Scientist: The target is a four helix bundle protein from Bacteroidales: MASRRLLKKSIKNISSELFNDCVLLHCTHPEKTSRSEELMQEILLLNVEYVKRINHTGKGSERQFYRKLRKEFVEKAIALSKTISEA

The starting nanobody, numbered sequentially along its chain, is: QVQLQESGGGLVQPGGSLRLSCAASGFTVSDYSMSWVRQAPGEGREWVSRIYRFAGSTYYADSVKGRFTIARDNVKNTLYLLMDSLKSDDTAVYYCARIEVNILRIKYSAYWGQGTQVTVSS

Colleague: All structures and binding outcomes here are computed predictions, not measurements.

Scientist: What happens with R53N in CDR2 and Y108I in CDR3?

Colleague: The pair is predicted to be deleterious. In the starting design, Arg53 grazes target Glu17 and Tyr108 rests on target Val23. The variant has no reliable pose, and the effects of the two swaps can't be separated. The start remains the template, the best design so far, on which each step builds.

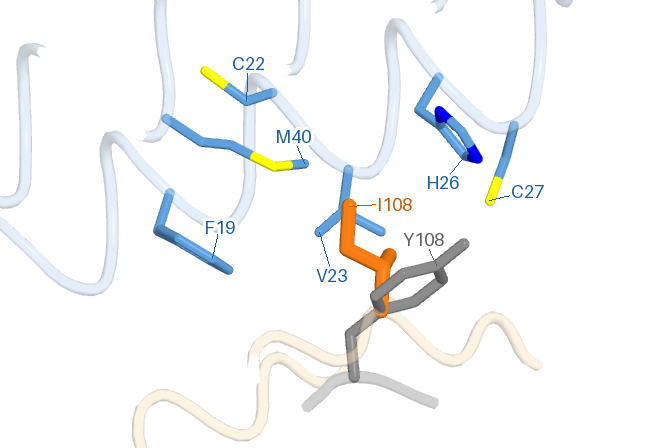
Y108I laid onto the template's pose, with the old side chain gray, the new one orange, and target residues including Phe19 and Val23 blue. In every panel, a dashed line is a polar contact in that particular model; some don't hold up in repeat predictions, and the text doesn't count them.

Scientist: And I103H alone, in CDR3?

Colleague: That is expected to be a weaker binder. Ile103 sits against target Ser15, Phe19 and Leu44, while the histidine variant can't be placed with confidence. A polar ring probably suits this largely hydrophobic patch less well than a branched aliphatic chain.

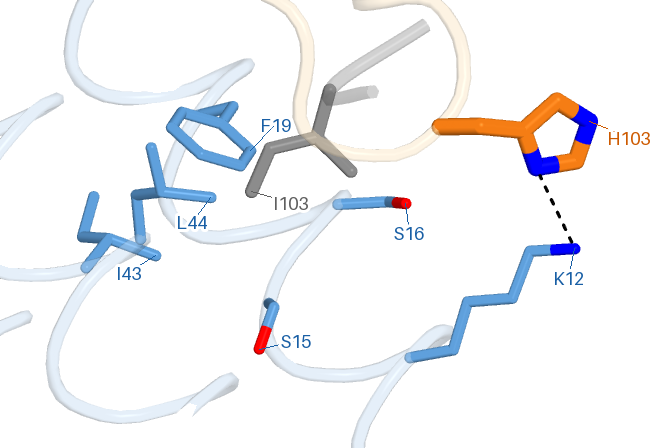
I103H beside target Ser15, Phe19 and Leu44.

Scientist: What about R53K with Y108R?

Colleague: A predicted loss, with no dependable pose. Lysine keeps the positive charge that lay near target Glu17, whereas arginine replaces the aromatic ring on target Val23 with a charged chain. The latter is the bigger chemical change, though this step doesn't isolate it.

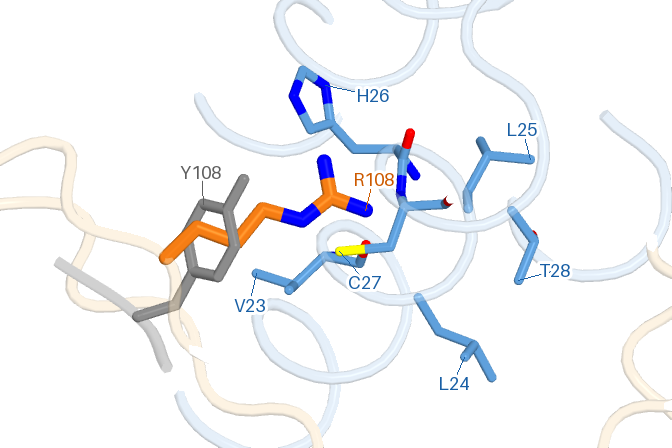
Y108R laid onto the template's pose, near target Val23, His26 and Cys27.

Scientist: How do I103N and I106L fare together in CDR3?

Colleague: They give a poorer predicted binder. Both isoleucines lean on target Phe19 in the template, and the variant's placement is uncertain. Leucine stays hydrophobic, so I suspect the polar asparagine, in line with the histidine result, but either swap could contribute.

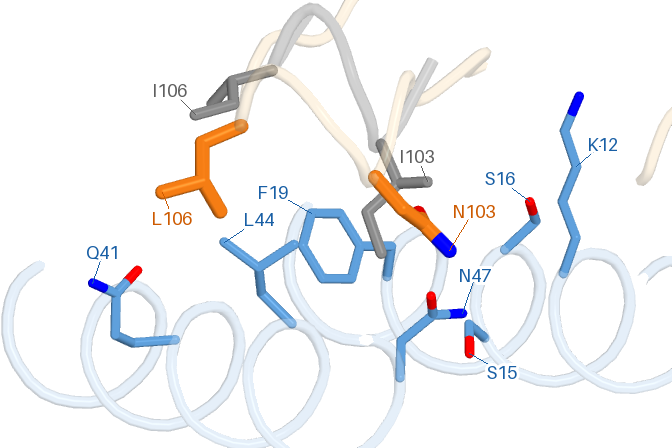
I103N and I106L near target Ser15, Phe19 and Leu44.

Scientist: Suppose the only swap is I106G.

Colleague: That is predicted to be beneficial, and it becomes the template. Glycine only brushes target Phe19 and Leu44, but its neighbours do more: binder Ile103 now reaches target Lys12 and Asn47, and binder Tyr108 meets Phe19. Some CDR2 contacts drop away, including those of Phe54 with target Asn13 and Glu17. Removing the side chain may let CDR3 settle more closely against the helices.

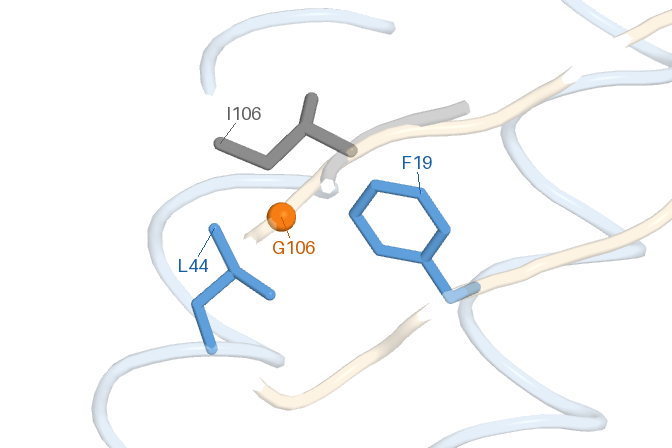
I106G beside target Phe19 and Leu44.

Scientist: On that template, what does Y108R do by itself?

Colleague: Binding is expected to weaken. Tyr108 covers target Phe19 and Val23, and with arginine no convincing pose emerges. This swap stands alone, so it suggests that an aromatic ring suits that nonpolar surface better than a charged chain.

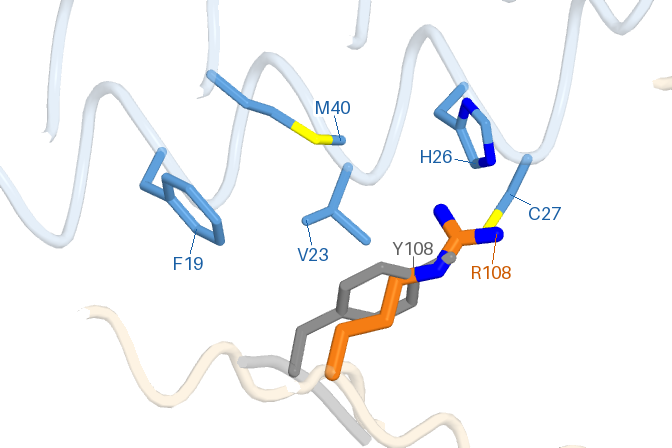
Y108R laid onto the template's pose, by target Phe19, Val23 and Met40.

Scientist: Next is R50Y in CDR2 with V101K in CDR3.

Colleague: A large predicted loss. In the template, Arg50 hydrogen-bonds to target Asn20 and forms a salt bridge with Asp21, while Val101 lies against target Phe19 and Asn20. The variant can't be positioned reliably. Tyrosine cannot keep the salt bridge, and lysine puts length and charge where a compact side chain sat. Either might be costly.

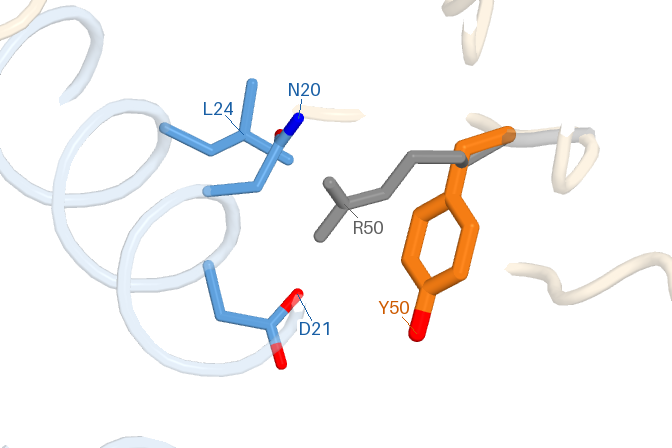
R50Y laid onto the template's pose, with target Asn20, Asp21 and Leu24.

Scientist: What comes of L104V and A110H, both in CDR3?

Colleague: A predicted gain, and both carry forward. Leu104 skimmed target Asn47, and valine skims target Lys12 instead. Ala110 had no steady partner, but histidine rests on target Cys27, which binder Trp112 no longer does. Binder Trp47 and Tyr52 also pick up target Asp21, and Ile103 adds target Ser16. Histidine's longer reach could explain the gain, but neither swap is tested alone.

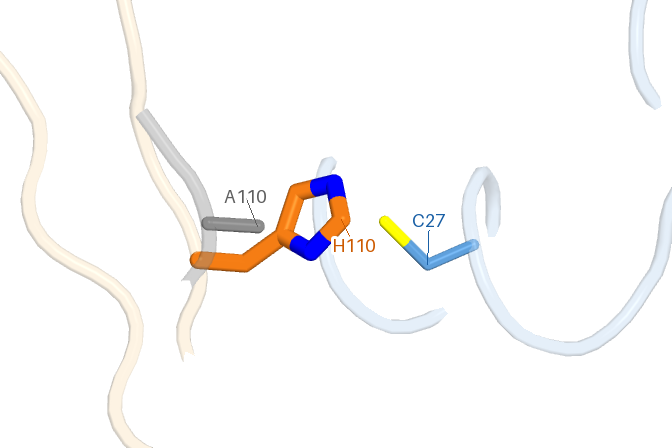
A110H beside target Cys27.

Scientist: And R50S?

Colleague: It is predicted to be deleterious. Arg50 had its hydrogen bond to target Asn20, its salt bridge to Asp21 and contact with Leu24. Serine keeps only a faint touch on Leu24, and binder Trp47 and Tyr52 lose Asp21. It seems too small to replace what arginine supplied.

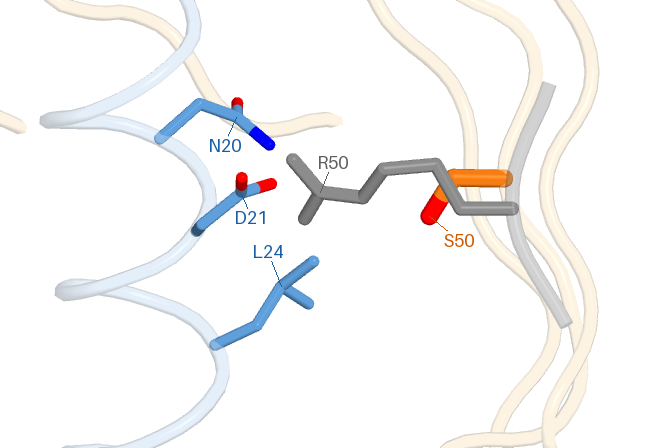
R50S near target Asn20, Asp21 and Leu24.

Scientist: What about F54L, also in CDR2?

Colleague: That is predicted to be neutral, so the template keeps phenylalanine. In this template Phe54 again meets target Asn13 and Glu17, while leucine meets only Asn13. The ring's contact with Glu17 apparently adds little.

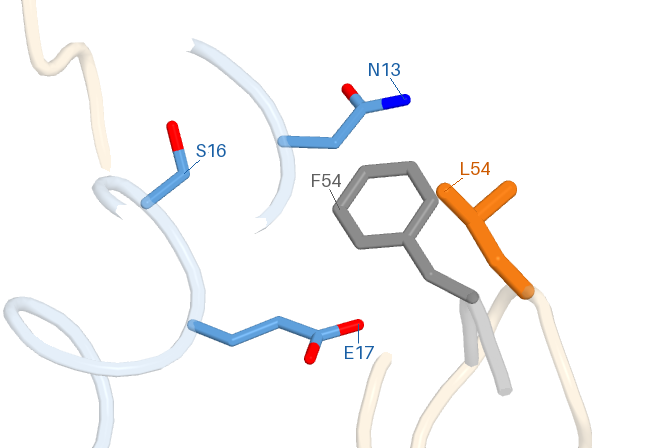
F54L near target Asn13, Ser16 and Glu17.

Scientist: The next step pairs R50V with K107S in CDR3.

Colleague: The result is a better predicted binder and the new template. Valine gives up arginine's polar bonds but stays against target Leu24, where binder Tyr52 joins it. In the framework, Trp47 moves from target Asp21 to Cys27 and Thr28, while Val37 and Arg45 lose their packing on Thr28. Position 107 only grazes target Phe19 either way. Unlike serine, valine may compensate for the lost salt bridge through a hydrophobic fit around Leu24, though K107S could share the credit.

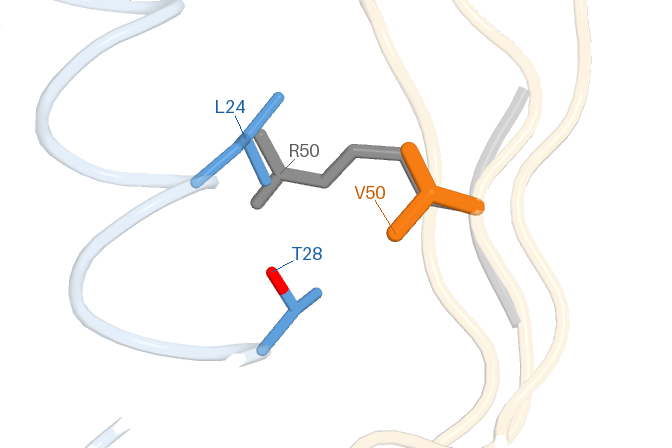
R50V with the old binder laid onto the new pose, beside target Leu24 and Thr28.

Scientist: From there, how do V101H and S107I do?

Colleague: The variant is expected to be a much weaker binder, and it has no trustworthy pose. Val101 nestles among target Ser16, Phe19 and Asn20, whereas Ser107 hardly reaches Phe19. Histidine may be too bulky for valine's place, although the isoleucine can't be cleared.

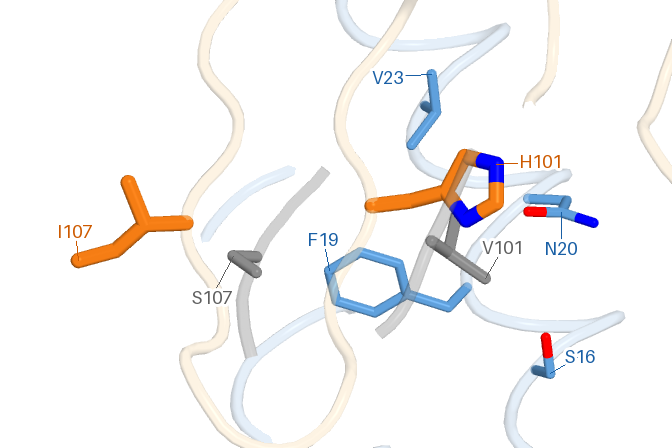
V101H and S107I near target Ser16, Phe19, Asn20 and Val23.

Scientist: And A55I in CDR2 with Y108R?

Colleague: They are predicted to be strongly deleterious. Ala55 has no lasting contact with the target, Tyr108 lies across target Phe19 and Val23, and the variant's position is unresolved. That fits the earlier result for Y108R alone, but leaves the effect of A55I unknown.

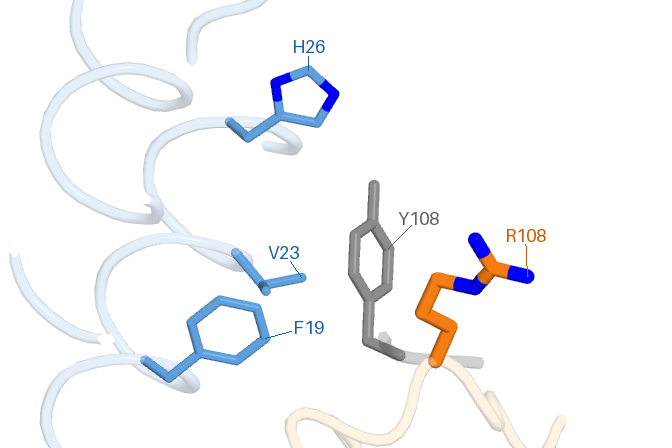
Y108R laid onto the template's pose, next to target Phe19, Val23 and His26.

Scientist: What does G106K do?

Colleague: It brings a large predicted loss. Glycine lay lightly against target Phe19 and Leu44, but lysine finds no steady partner and the pose shifts. Binder Val101 loses target Ser16, and Ile103 loses target Lys12 and Ser15. New contacts from CDR1 and CDR2 to target Glu17 and Asp21 don't appear to compensate. A long, charged side chain probably disturbs the way CDR3 sits.

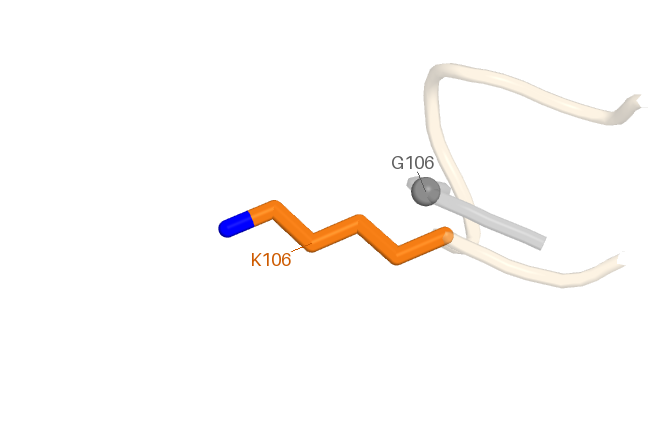
G106K with the old binder laid onto the new pose, and no target residue close enough to draw.

Scientist: How about G106F together with Y108R?

Colleague: That makes a far poorer predicted binder, with no credible pose. Phenylalanine might seem a match for target Phe19 and Leu44, but it adds bulk and removes glycine's backbone freedom. Since the tyrosine on target Phe19 and Val23 goes too, phenylalanine's own effect is unclear.

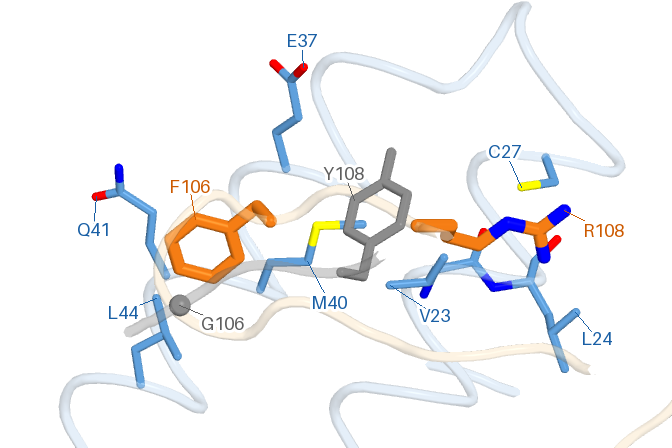
G106F and Y108R laid onto the template's pose, near target Val23, Met40 and Leu44.

Scientist: What of S33F in CDR1 with V101N?

Colleague: Predicted binding falls sharply, and the variant can't be placed securely. Ser33 lies at the edge of target Asn20 and Leu24, where a large ring might crowd the interface. Asparagine is close to valine in size, but brings a polar amide to target Phe19. Either swap, or both, could be responsible.

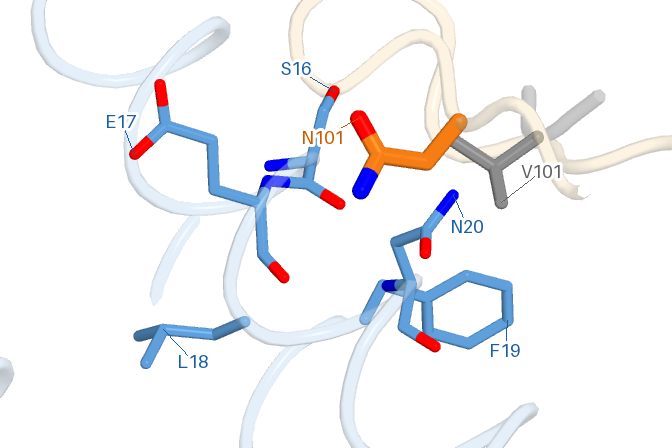
V101N laid onto the template's pose, by target Ser16, Phe19 and Asn20.

Scientist: And S107K with Y108P?

Colleague: A large predicted loss, without a settled pose. Lysine at 107 was present in earlier templates, just brushing target Phe19 as serine does, so proline is the likelier cause. It removes the aromatic ring from target Phe19 and Val23 and constrains the loop's backbone.

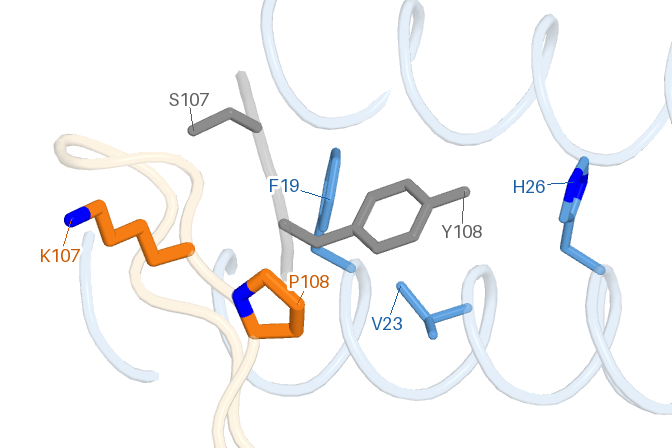
S107K and Y108P near target Phe19, Val23 and His26.

Scientist: Which design comes out best overall?

Colleague: The template carrying R50V, L104V, I106G, K107S and A110H. It is expected to be a much stronger binder than the start, and its interface is predicted with confidence. Its sequence is: QVQLQESGGGLVQPGGSLRLSCAASGFTVSDYSMSWVRQAPGEGREWVSVIYRFAGSTYYADSVKGRFTIARDNVKNTLYLLMDSLKSDDTAVYYCARIEVNIVRGSYSHYWGQGTQVTVSS

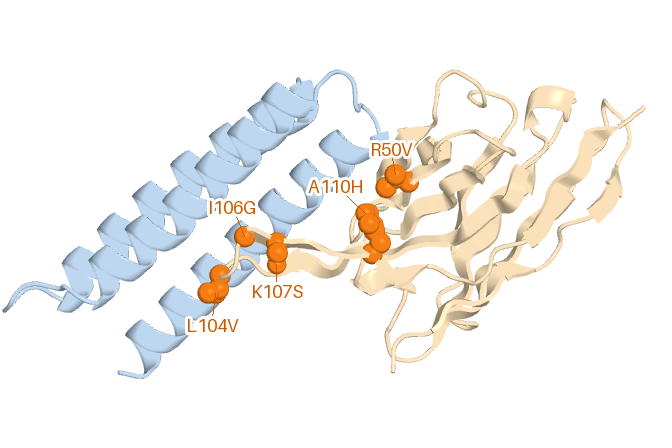
The whole final complex, with the target pale blue, the binder pale orange, and side chains that differ from the start as orange spheres.

Scientist: So what does this target want from a binder?

Colleague: The predictions favor hydrophobic cover over target Phe19, Val23, Leu24 and Leu44. CDR3 supplies much of it, with branched Ile103 at Phe19 and Leu44, compact Val101 at Phe19 and Asn20, aromatic Tyr108 across Phe19 and Val23, and Ile99 on Val23 and Leu24. Glycine at 106 seems to help that loop sit close.

Further along, binder Val50 and Tyr52 cover target Leu24, and the aromatic Trp47 and Tyr59 meet the target's stretch from Cys27 to His29. Binder Arg53 supplies a positive charge for target Glu17 and Asp21, forming a salt bridge with the latter. Position 54 accepts phenylalanine or leucine.

The predictions disfavor histidine at binder position 103, arginine at 108, lysine at 106 and serine at 50. Polar or charged replacements for Val101 also look unfavorable, though that evidence comes only from paired swaps.